Antibody substitutions against a bacterial DUF2917 protein

The target is a bacterial DUF2917 domain-containing protein: MDLRLLAEGPSFRLVAASVHGILWLQTHFESEHWELLAEGHVIVSRSDAETLMFDASEAGLNVSPLPSLSPTQHA

The starting antibody Fv, numbered sequentially along its heavy (H:) and light (L:) chains, with target residues left unprefixed, is: VH: QVQLVQSGAEVKKPGASVKVSCKASGYTFTGYYMQWVRQAPGQGLEWMGEINPKYGVTEYTENFKDRVTMTRDTSTSTVYMELSSLRSEDTAVYYCARRIRDSFLYSGMDVWGQGTLVTVSS VL: DIQMTQSPSSLSASVGDRVTITCGASENIISYLNWYQQKPGKAPKLLIYGASNLEDGVPSRFSGSGSGTDFTLTISSLQPEDFATYYCQNAFGSSWTFGQGTKVEIK

A model of the two together, with the target as the first chain:
């Protein structure tokens, strides 16, 4: 497992779960966010989460399934 | 040169639907999200939602989620925004805008279409 | 949704003045804040993204600062072409709300 996306209200918390995961994320986020990435404090929208999941999978990373959100948050 | 060209002005009756197009040129269409923003006469900006044209993934604001549909055609580099069940309050200029590619965290609308006036009147 | 409140709603200034516009967020948005300029009859123009990053082609007299909930757009020396309406925008998570705008008028 290289990346995980955890439910955080209507959004997702991005967690690097391996060295490969954190290095790959560093190519996609500005260096000022790298500490937040390492600490698991980055929040992304559902559209960004899905895009990030597709891009990471295309790059050969192992990514957890995107968790379901509350039934009151359709689409 | 990066450019977004929108379809022309529309006049609609309450209860109808409108579909506004936004044709992109001068950049890799699938590399950037496309966002939609509207502005009622004399009012501020209201974000409606976005589409990732690479995957077709959409995000809509709560106010519009039941009435808006965003789609794309990668063969023509065009996104579409369809708003249904129109009301007089939907009279506005509708803009498409490209989202900056560089970061999922640092995002802004760097290129804007010219806007499409949609008038809803009985 | 995250609410964005700009202050002031309008101001009058002279060419050469230092202008400061503030934007408050109802929740912590870290640094995911954008600033736009809009002139009558035109589409908005991006000035600042990520709270402090100057968009290409934007004059260096524009600067942005702040993090968390309190943000500032500064125009160090107002020019005639800077009379416009300015909007902040939250770009954190799935809530991409605009402030109500600040109109900068010639004194």
């Amino acid at each position: 497992m290289d990346l995980r996306l955890l439910a955080e209200g209507p959004s997702f918390r991005l967690v690097a779960a391996s060295v490969h995961g954190i290095l790959w994320l560093q190519t996609h986020f500005e260096s000022e966010h790298w500490e937040l990435l390492a600490e698991g404090h980055v929040i992304v929208s559902r559209s960004d989460a899905e895009t990030l999941m597709f891009d990471a999978s295309e790059a050969g990373l192992n990514v957890s399934p995107l968790p379901s959100l509350s039934p009151t948050q359709h689409a | 040169q990066v450019q977004l060209v929108q379809s022309g002005a529309e006049v609609k009756k309450p209860g109808a639907s409108v579909k506004v197009s936004c044709k992109a040129s001068g950049y890799t269409f699938t590399g950037y999200y496309m966002q939609w923003v509207r502005q009622a006469p004399g009012q501020g900006l209201e974000w409606m939602g976005e589409i990732n044209p690479k995957y077709g993934v959409t995000e809509y604001t709560e106010n519009f989620k039941d009435r808006v549909t965003m789609t794309r055609d990668t063969s023509t580099s065009t996104v579409y925004m369809e708003l249904s069940s129109l009301r007089s309050e939907d009279t506005a200029v509708y803009y498409c805008a490209r989202r900056i590619r560089d970061s999922f965290l640092y995002s802004g609308m760097d290129v804007w279409g010219q806007g499409t006036l949609v008038t809803v009147s009985s | 949704d995250i609410q964005m409140t700009q202050s002031p709603s309008s101001l009058s200034a002279s060419v050469g003045d230092r202008v400061t516009i503030t934007c408050g967020a109802s929740e912590n948005i870290i640094s995911y804040l954008n600033w736009y300029q809009q002139k009558p009859g035109k589409a908005p123009k991006l000035l600042i993204y990520g709270a402090s990053n100057l968009e290409d082609g934007v004059p260096s007299r524009f600067s942005g600062s702040g993090s968390g909930t309190d943000f500032t757009l500064t125009i160090s020396s107002l020019q005639p072409e800077d009379f416009a309406t300015y909007y902040c925008q939250n770009a954190f998570g799935s809530s991409w709300t605009f402030g109500q705008g600040t109109k900068v008028e010639i004194k």

All structures and changes in binding here are computed rather than measured.

Q: If we swap in H:L105V, does the modelled binder hold the target any differently?

A: Not really; the prediction is about the same. In CDR-H3, valine reaches the same Phe29, His33 and Val42 as leucine, so a smaller hydrophobic side chain seems sufficient. Neighboring H:Tyr106 loses a hydrogen bond to Glu32. The starting design remains the current lead.

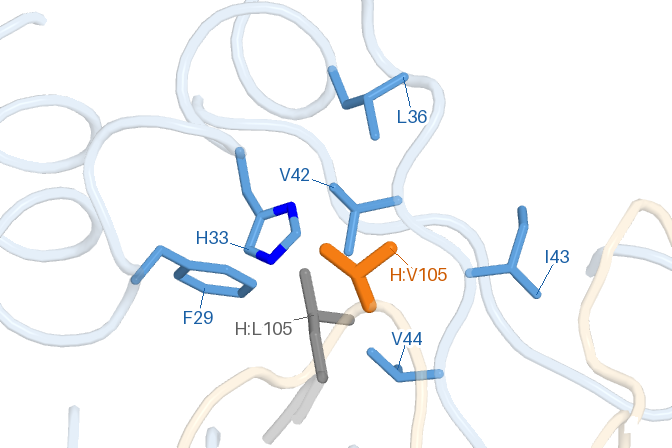
H:L105V near Phe29, His33 and Val42, with the old side chain gray, the new one orange and the target's residues blue. Each close-up shows one of several predicted models, with close polar atoms joined by dashes; only those that persist from model to model count as bonds in the text.

Q: Could H:R99Y/L:S94L weaken the interaction?

A: Yes, it likely does, and the pair is dropped. H:Arg99 forms a salt bridge with Asp48 that neutral tyrosine cannot replace, while leucine adds bulk where L:Ser94 meets Ser45. The variant has no reliable pose, and either substitution could be responsible.

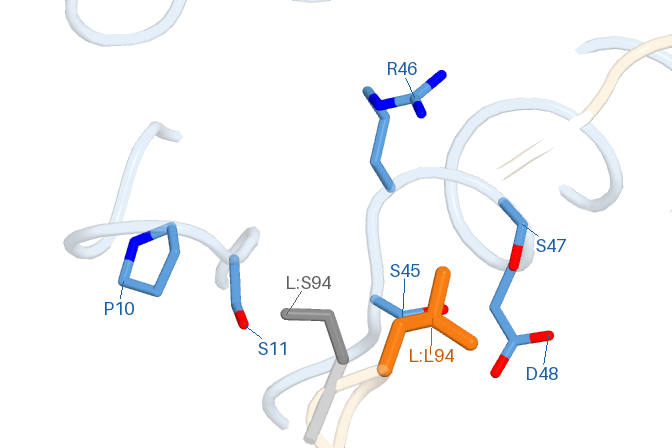
L:S94L, overlaid on the earlier pose, near Ser45, Arg46 and Ser47.

Q: Does H:F104L/L:S94P make a better predicted binder?

A: No, a worse one, so neither is kept. H:Phe104 lies against His28, Phe29, Asp48, Thr51 and Leu52. Leucine may cover that patch less fully, or proline may constrain CDR-L3, but the variant's placement is too uncertain to tell.

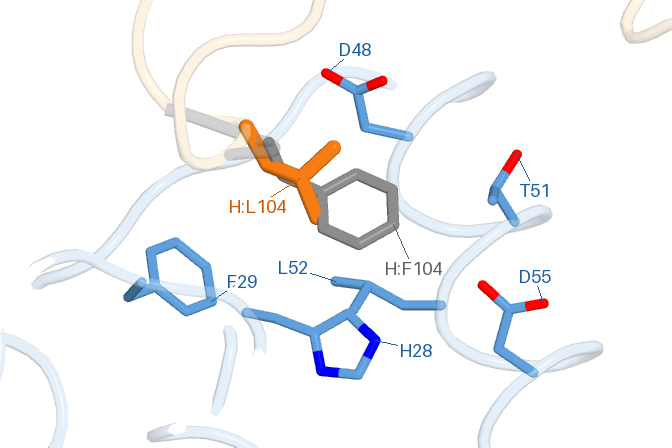
H:F104L near His28, Phe29, Asp48, Thr51 and Leu52.

Q: What's the binding verdict on L:Y32F?

A: Unfavorable: weaker predicted binding and no dependable pose, so tyrosine stays. L:Tyr32, in CDR-L1, rests against His33. Phenylalanine keeps the ring and removes only the hydroxyl, so that contact does not explain the loss.

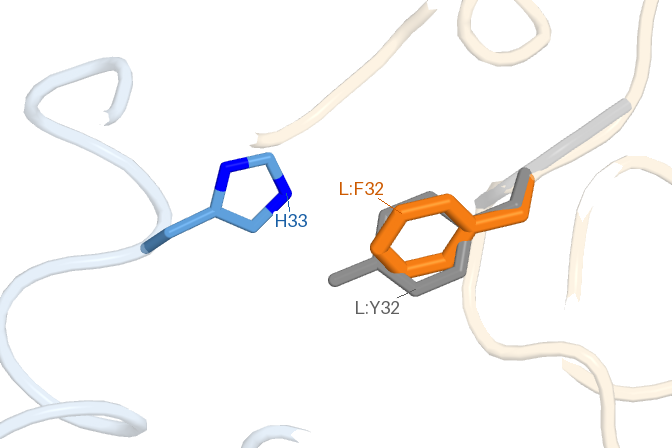
L:Y32F, overlaid on the earlier pose, beside His33.

Q: Where does H:V57I stand relative to the current lead?

A: Ahead in predicted binding, and it becomes the current lead. Like valine, this CDR-H2 isoleucine touches Ser47, Glu50 and Phe54 on a target helix. Its extra carbon plausibly fills the space more snugly. The gain comes despite H:Tyr106 losing its hydrogen bond to Glu32.

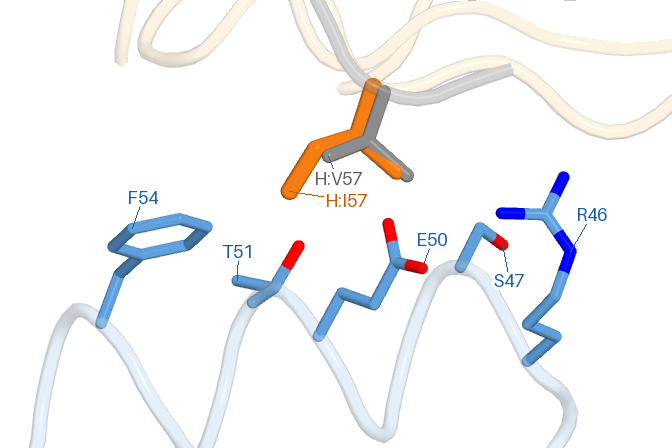
H:V57I near Ser47, Glu50 and Phe54.

Q: With H:K54L/H:S103D swapped in, does the hold change?

A: Yes, it is predicted to loosen, and the pair is discarded. H:Lys54 forms salt bridges with Asp55 and Glu58, whereas leucine only grazes Asp55. H:Ser103 brushes His28, and aspartate finds no steady partner. H:Arg101 gains contact with Thr51, but H:Ile57 leaves Ser47 and H:Leu105 leaves Phe29. Removing a positive charge and adding a negative one probably suits this acidic surface poorly.

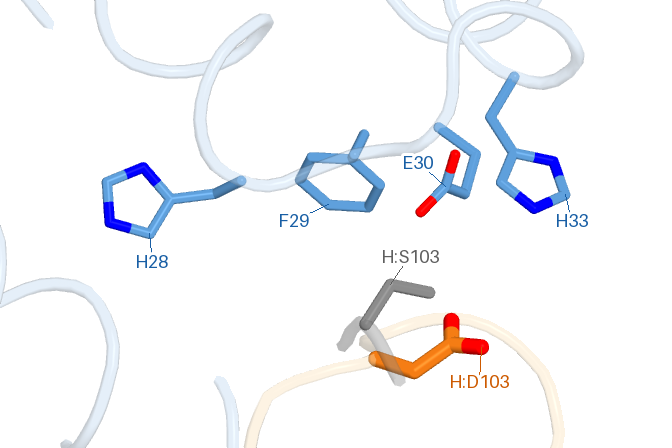
H:S103D near His28, Phe29, Glu30 and His33.

Q: Could H:Y55L/L:I30G weaken the interaction?

A: Yes, weaker binding is expected, with no trustworthy pose, and the current lead stands. H:Tyr55 lies across Thr51, Phe54, Asp55 and Glu58 and hydrogen-bonds to both acids. Leucine lacks its ring and hydroxyl. L:Ile30 has no steady target contact, though glycine there could loosen its loop.

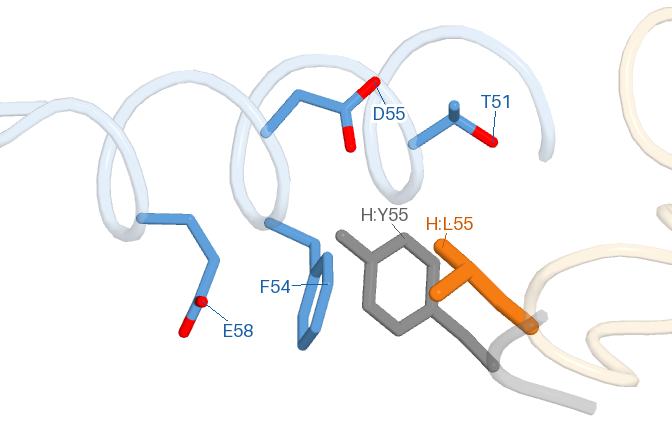
H:Y55L near Thr51, Phe54, Asp55 and Glu58.

Q: Does H:E59D/L:S94N make a better binder?

A: No, it is predicted to be about the same and is not adopted. The shorter acid at H:59 keeps the salt bridge with Arg46 but loses glutamate's packing there and its hydrogen bond to the Ser47 backbone. L:Asn94 keeps serine's bond to the Pro10 backbone and adds one to Arg46. These changes may offset each other.

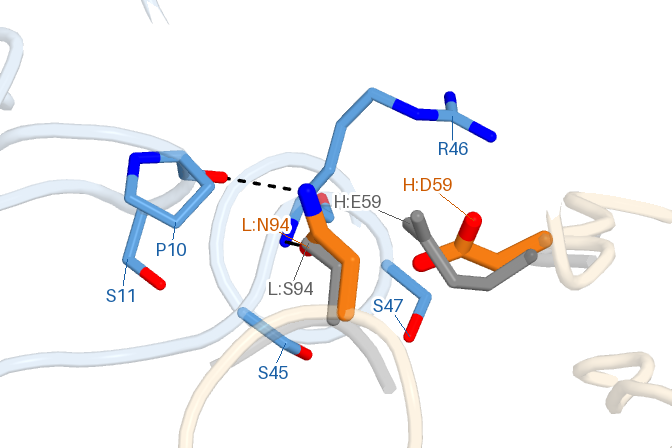
H:E59D/L:S94N near Pro10, Arg46 and Ser47.

Q: What's the verdict on H:F104K?

A: Indifferent: no real change in predicted binding, so the current lead stays. Phenylalanine covers Phe29, Asp48 and Leu52, while lysine only skims Phe29 and His33, and the pose shifts. H:Arg101 gains contact with Thr51 and a salt bridge to Asp55, and H:Ser103 forms a backbone hydrogen bond with His28. These may compensate for the ring and for packing lost at H:Tyr55, H:Ile57 and H:Leu105.

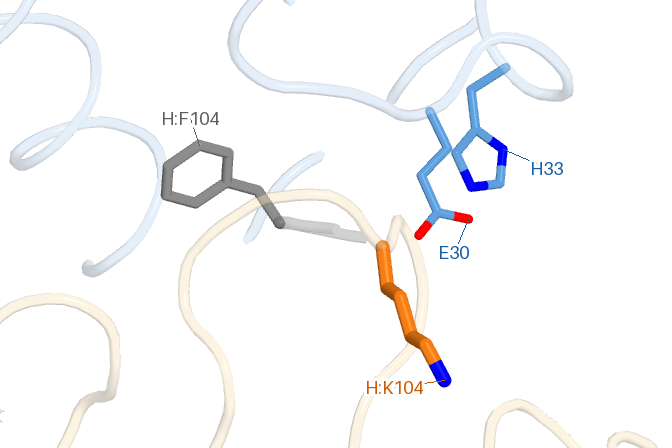
H:F104K near Glu30 and His33, with the old binder overlaid on the new pose.

Q: Where does H:Y55F/H:L105V stand against the current lead?

A: Far behind in the prediction, without a credible pose, and it is set aside. H:L105V alone made little difference in the starting design, so suspicion falls on H:Y55F. Phenylalanine keeps the ring but lacks the hydroxyl that can hydrogen-bond to Asp55 and Glu58.

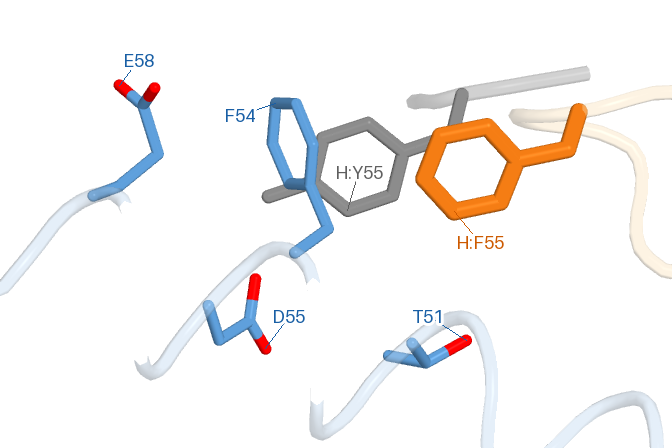
H:Y55F near Thr51, Phe54, Asp55 and Glu58.

Q: If we swap in H:Y33T, is the hold any different?

A: Not really; modelled binding is similar, and the current lead is unchanged. H:Tyr33, in CDR-H1, touches Ser47 and Asp48 and hydrogen-bonds to both and to Thr51. Threonine makes no lasting contact. Those bonds may barely repay the cost of stripping water from the polar groups involved.

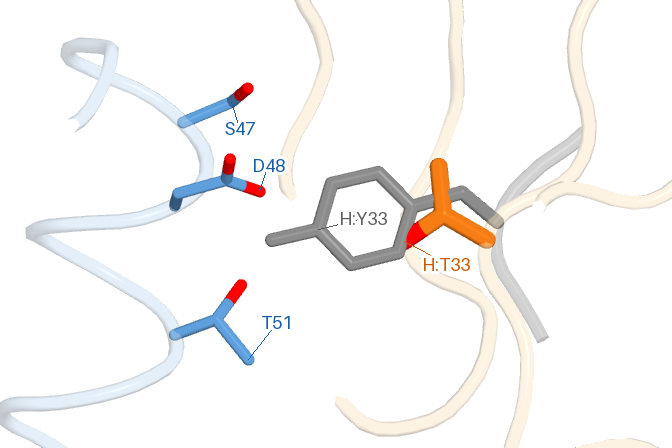
H:Y33T near Ser47, Asp48 and Thr51.

Q: Could H:F104S/H:L105V weaken the interaction?

A: Yes, it likely does; the pose is uncertain and the pair is dropped. Both side chains facing Phe29 shrink. Valine was tolerated alone, so serine is the likelier cause. It cannot cover Phe29 and Leu52, and it may not allow the compensating shift seen with lysine.

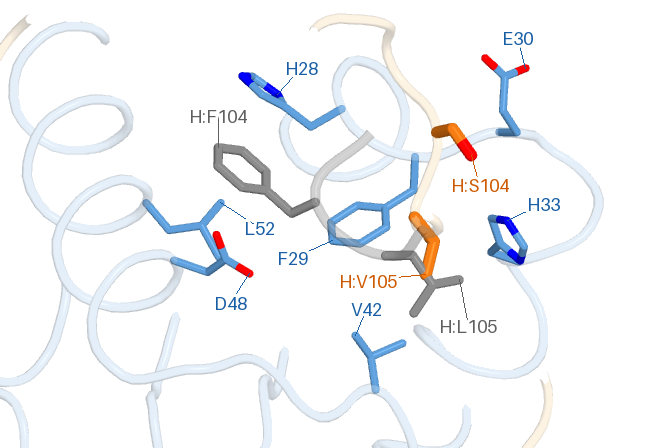
H:F104S/H:L105V, overlaid on the earlier pose, near Phe29, His33, Val42 and Leu52.

Q: Does H:Y33N/H:D102M make a better binder?

A: Yes, a far better one in the prediction, and it becomes the current lead. H:Asp102 only brushes Glu30, a like charge. Methionine instead settles against Phe29, Asp48 and Leu52, taking over from H:Phe104. Glu30 gains a salt bridge from H:Arg101 and hydrogen bonds from H:Ser103. H:Asn33 makes only faint contact with Ser47 and Asp48, and may leave room for the rearranged loop. Neither substitution is tested alone, so the credit cannot be divided.

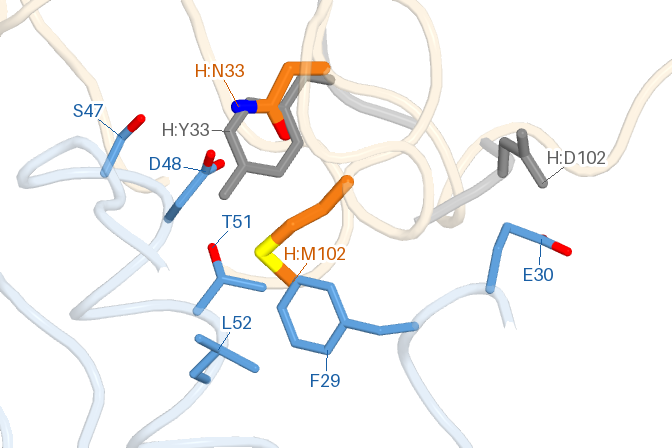
H:Y33N/H:D102M near Phe29, Glu30, Ser47, Asp48 and Leu52.

Q: What's the verdict on H:I57S?

A: Unfavorable: much weaker predicted binding and no settled pose, so isoleucine stays. Small, polar serine probably cannot fill the space beside Ser47, Glu50 and Phe54. The order of isoleucine, then valine, then serine suggests that hydrophobic bulk matters here.

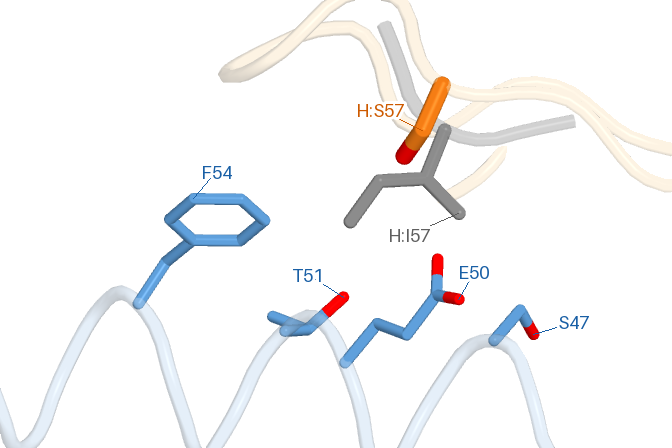
H:I57S, overlaid on the earlier pose, near Ser47, Glu50 and Phe54.

Q: Where does H:E59Y/H:F104N stand relative to the current lead?

A: Behind in predicted binding, so it is not kept. Tyrosine gives up the H:Glu59 salt bridge with Arg46, and H:Thr58 loses its backbone bond to that residue. H:Asn104 trades phenylalanine's contact with Glu30 for a hydrogen bond to His33. H:Arg101 leaves Glu30 for Thr51, and H:Ile57 loses Ser47. The two lost salt bridges may explain the decline.

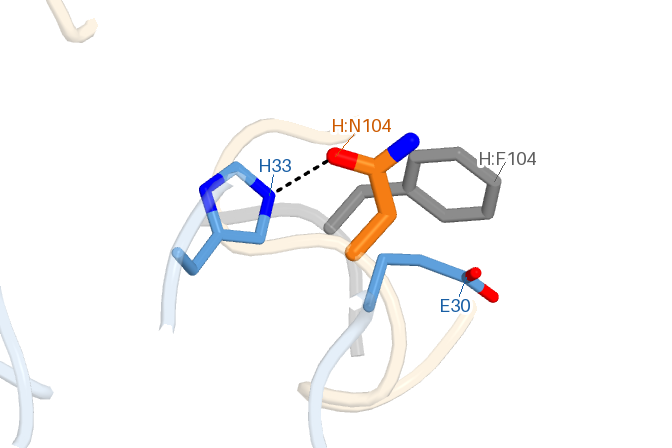
H:F104N near Glu30 and His33.

Q: With H:T58L/H:F104K swapped in, does the hold change?

A: Yes, it is predicted to tighten, and this becomes the current lead. H:Lys104 turns phenylalanine's contact with Glu30 into a salt bridge, and its backbone hydrogen-bonds to His33. H:Arg101 and the H:Ser103 side chain release Glu30. H:Leu58 loses threonine's backbone bond to Arg46 and has no steady contact, but H:Ile57 and H:Met102 now reach Thr51, and H:Asn33 bonds to Ser47. Lysine was neutral earlier and may fit better now that methionine covers the hydrophobic patch, though H:T58L could also contribute.

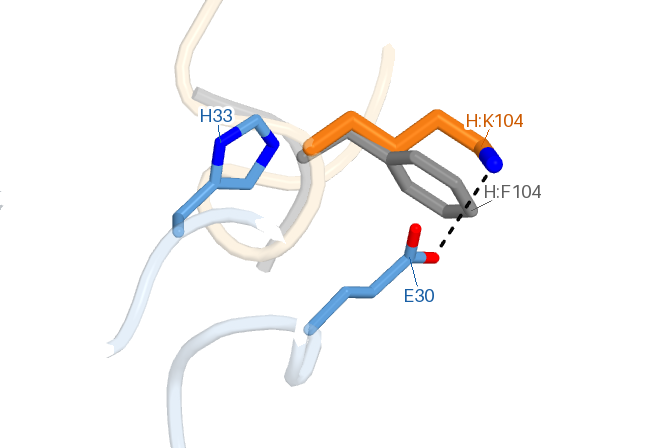
H:F104K near Glu30 and His33.

The best design overall carries H:Y33N/H:V57I/H:T58L/H:D102M/H:F104K and is predicted to bind far better than the start, with a confidently modelled interface: VH: QVQLVQSGAEVKKPGASVKVSCKASGYTFTGYNMQWVRQAPGQGLEWMGEINPKYGILEYTENFKDRVTMTRDTSTSTVYMELSSLRSEDTAVYYCARRIRMSKLYSGMDVWGQGTLVTVSS VL: DIQMTQSPSSLSASVGDRVTITCGASENIISYLNWYQQKPGKAPKLLIYGASNLEDGVPSRFSGSGSGTDFTLTISSLQPEDFATYYCQNAFGSSWTFGQGTKVEIK

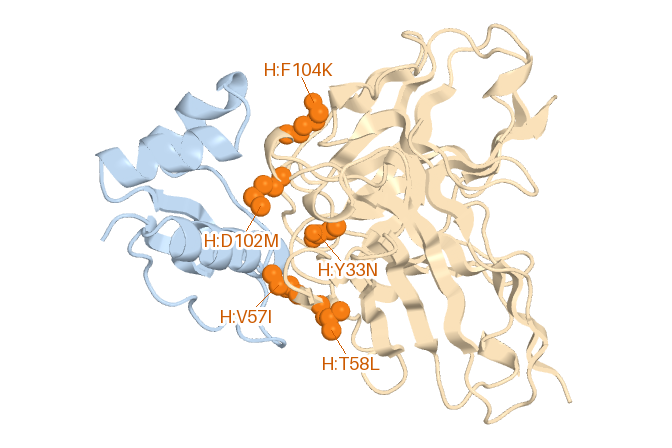
The whole final complex, with the target pale blue, the binder pale orange and the side chains that differ from the start as orange spheres.

Q: What does this target want from a binder?

A: The predictions favor hydrophobic packing bordered by partners for the target's acids. CDR-H2 grips the helix with isoleucine at H:57 against Phe54 and tyrosine at H:55 bonding to Asp55 and Glu58. In CDR-H3, methionine at H:102 covers Phe29 and Leu52, and leucine or valine at H:105 meets His33 and Val42. Positive side chains pair H:54 with Asp55, H:99 with Asp48 and H:104 with Glu30. H:33 can be small and polar. The light chain adds L:Tyr32 at Ile43 and L:Phe92 at Pro10 and Ser11.

The predictions argue against serine at H:57 and phenylalanine at L:32. With less certainty, since these changes come in pairs, they also discourage removing the H:Tyr55 hydroxyl, losing the positive charge at H:54 or H:99, adding an acid at H:103, or putting leucine or proline at L:94.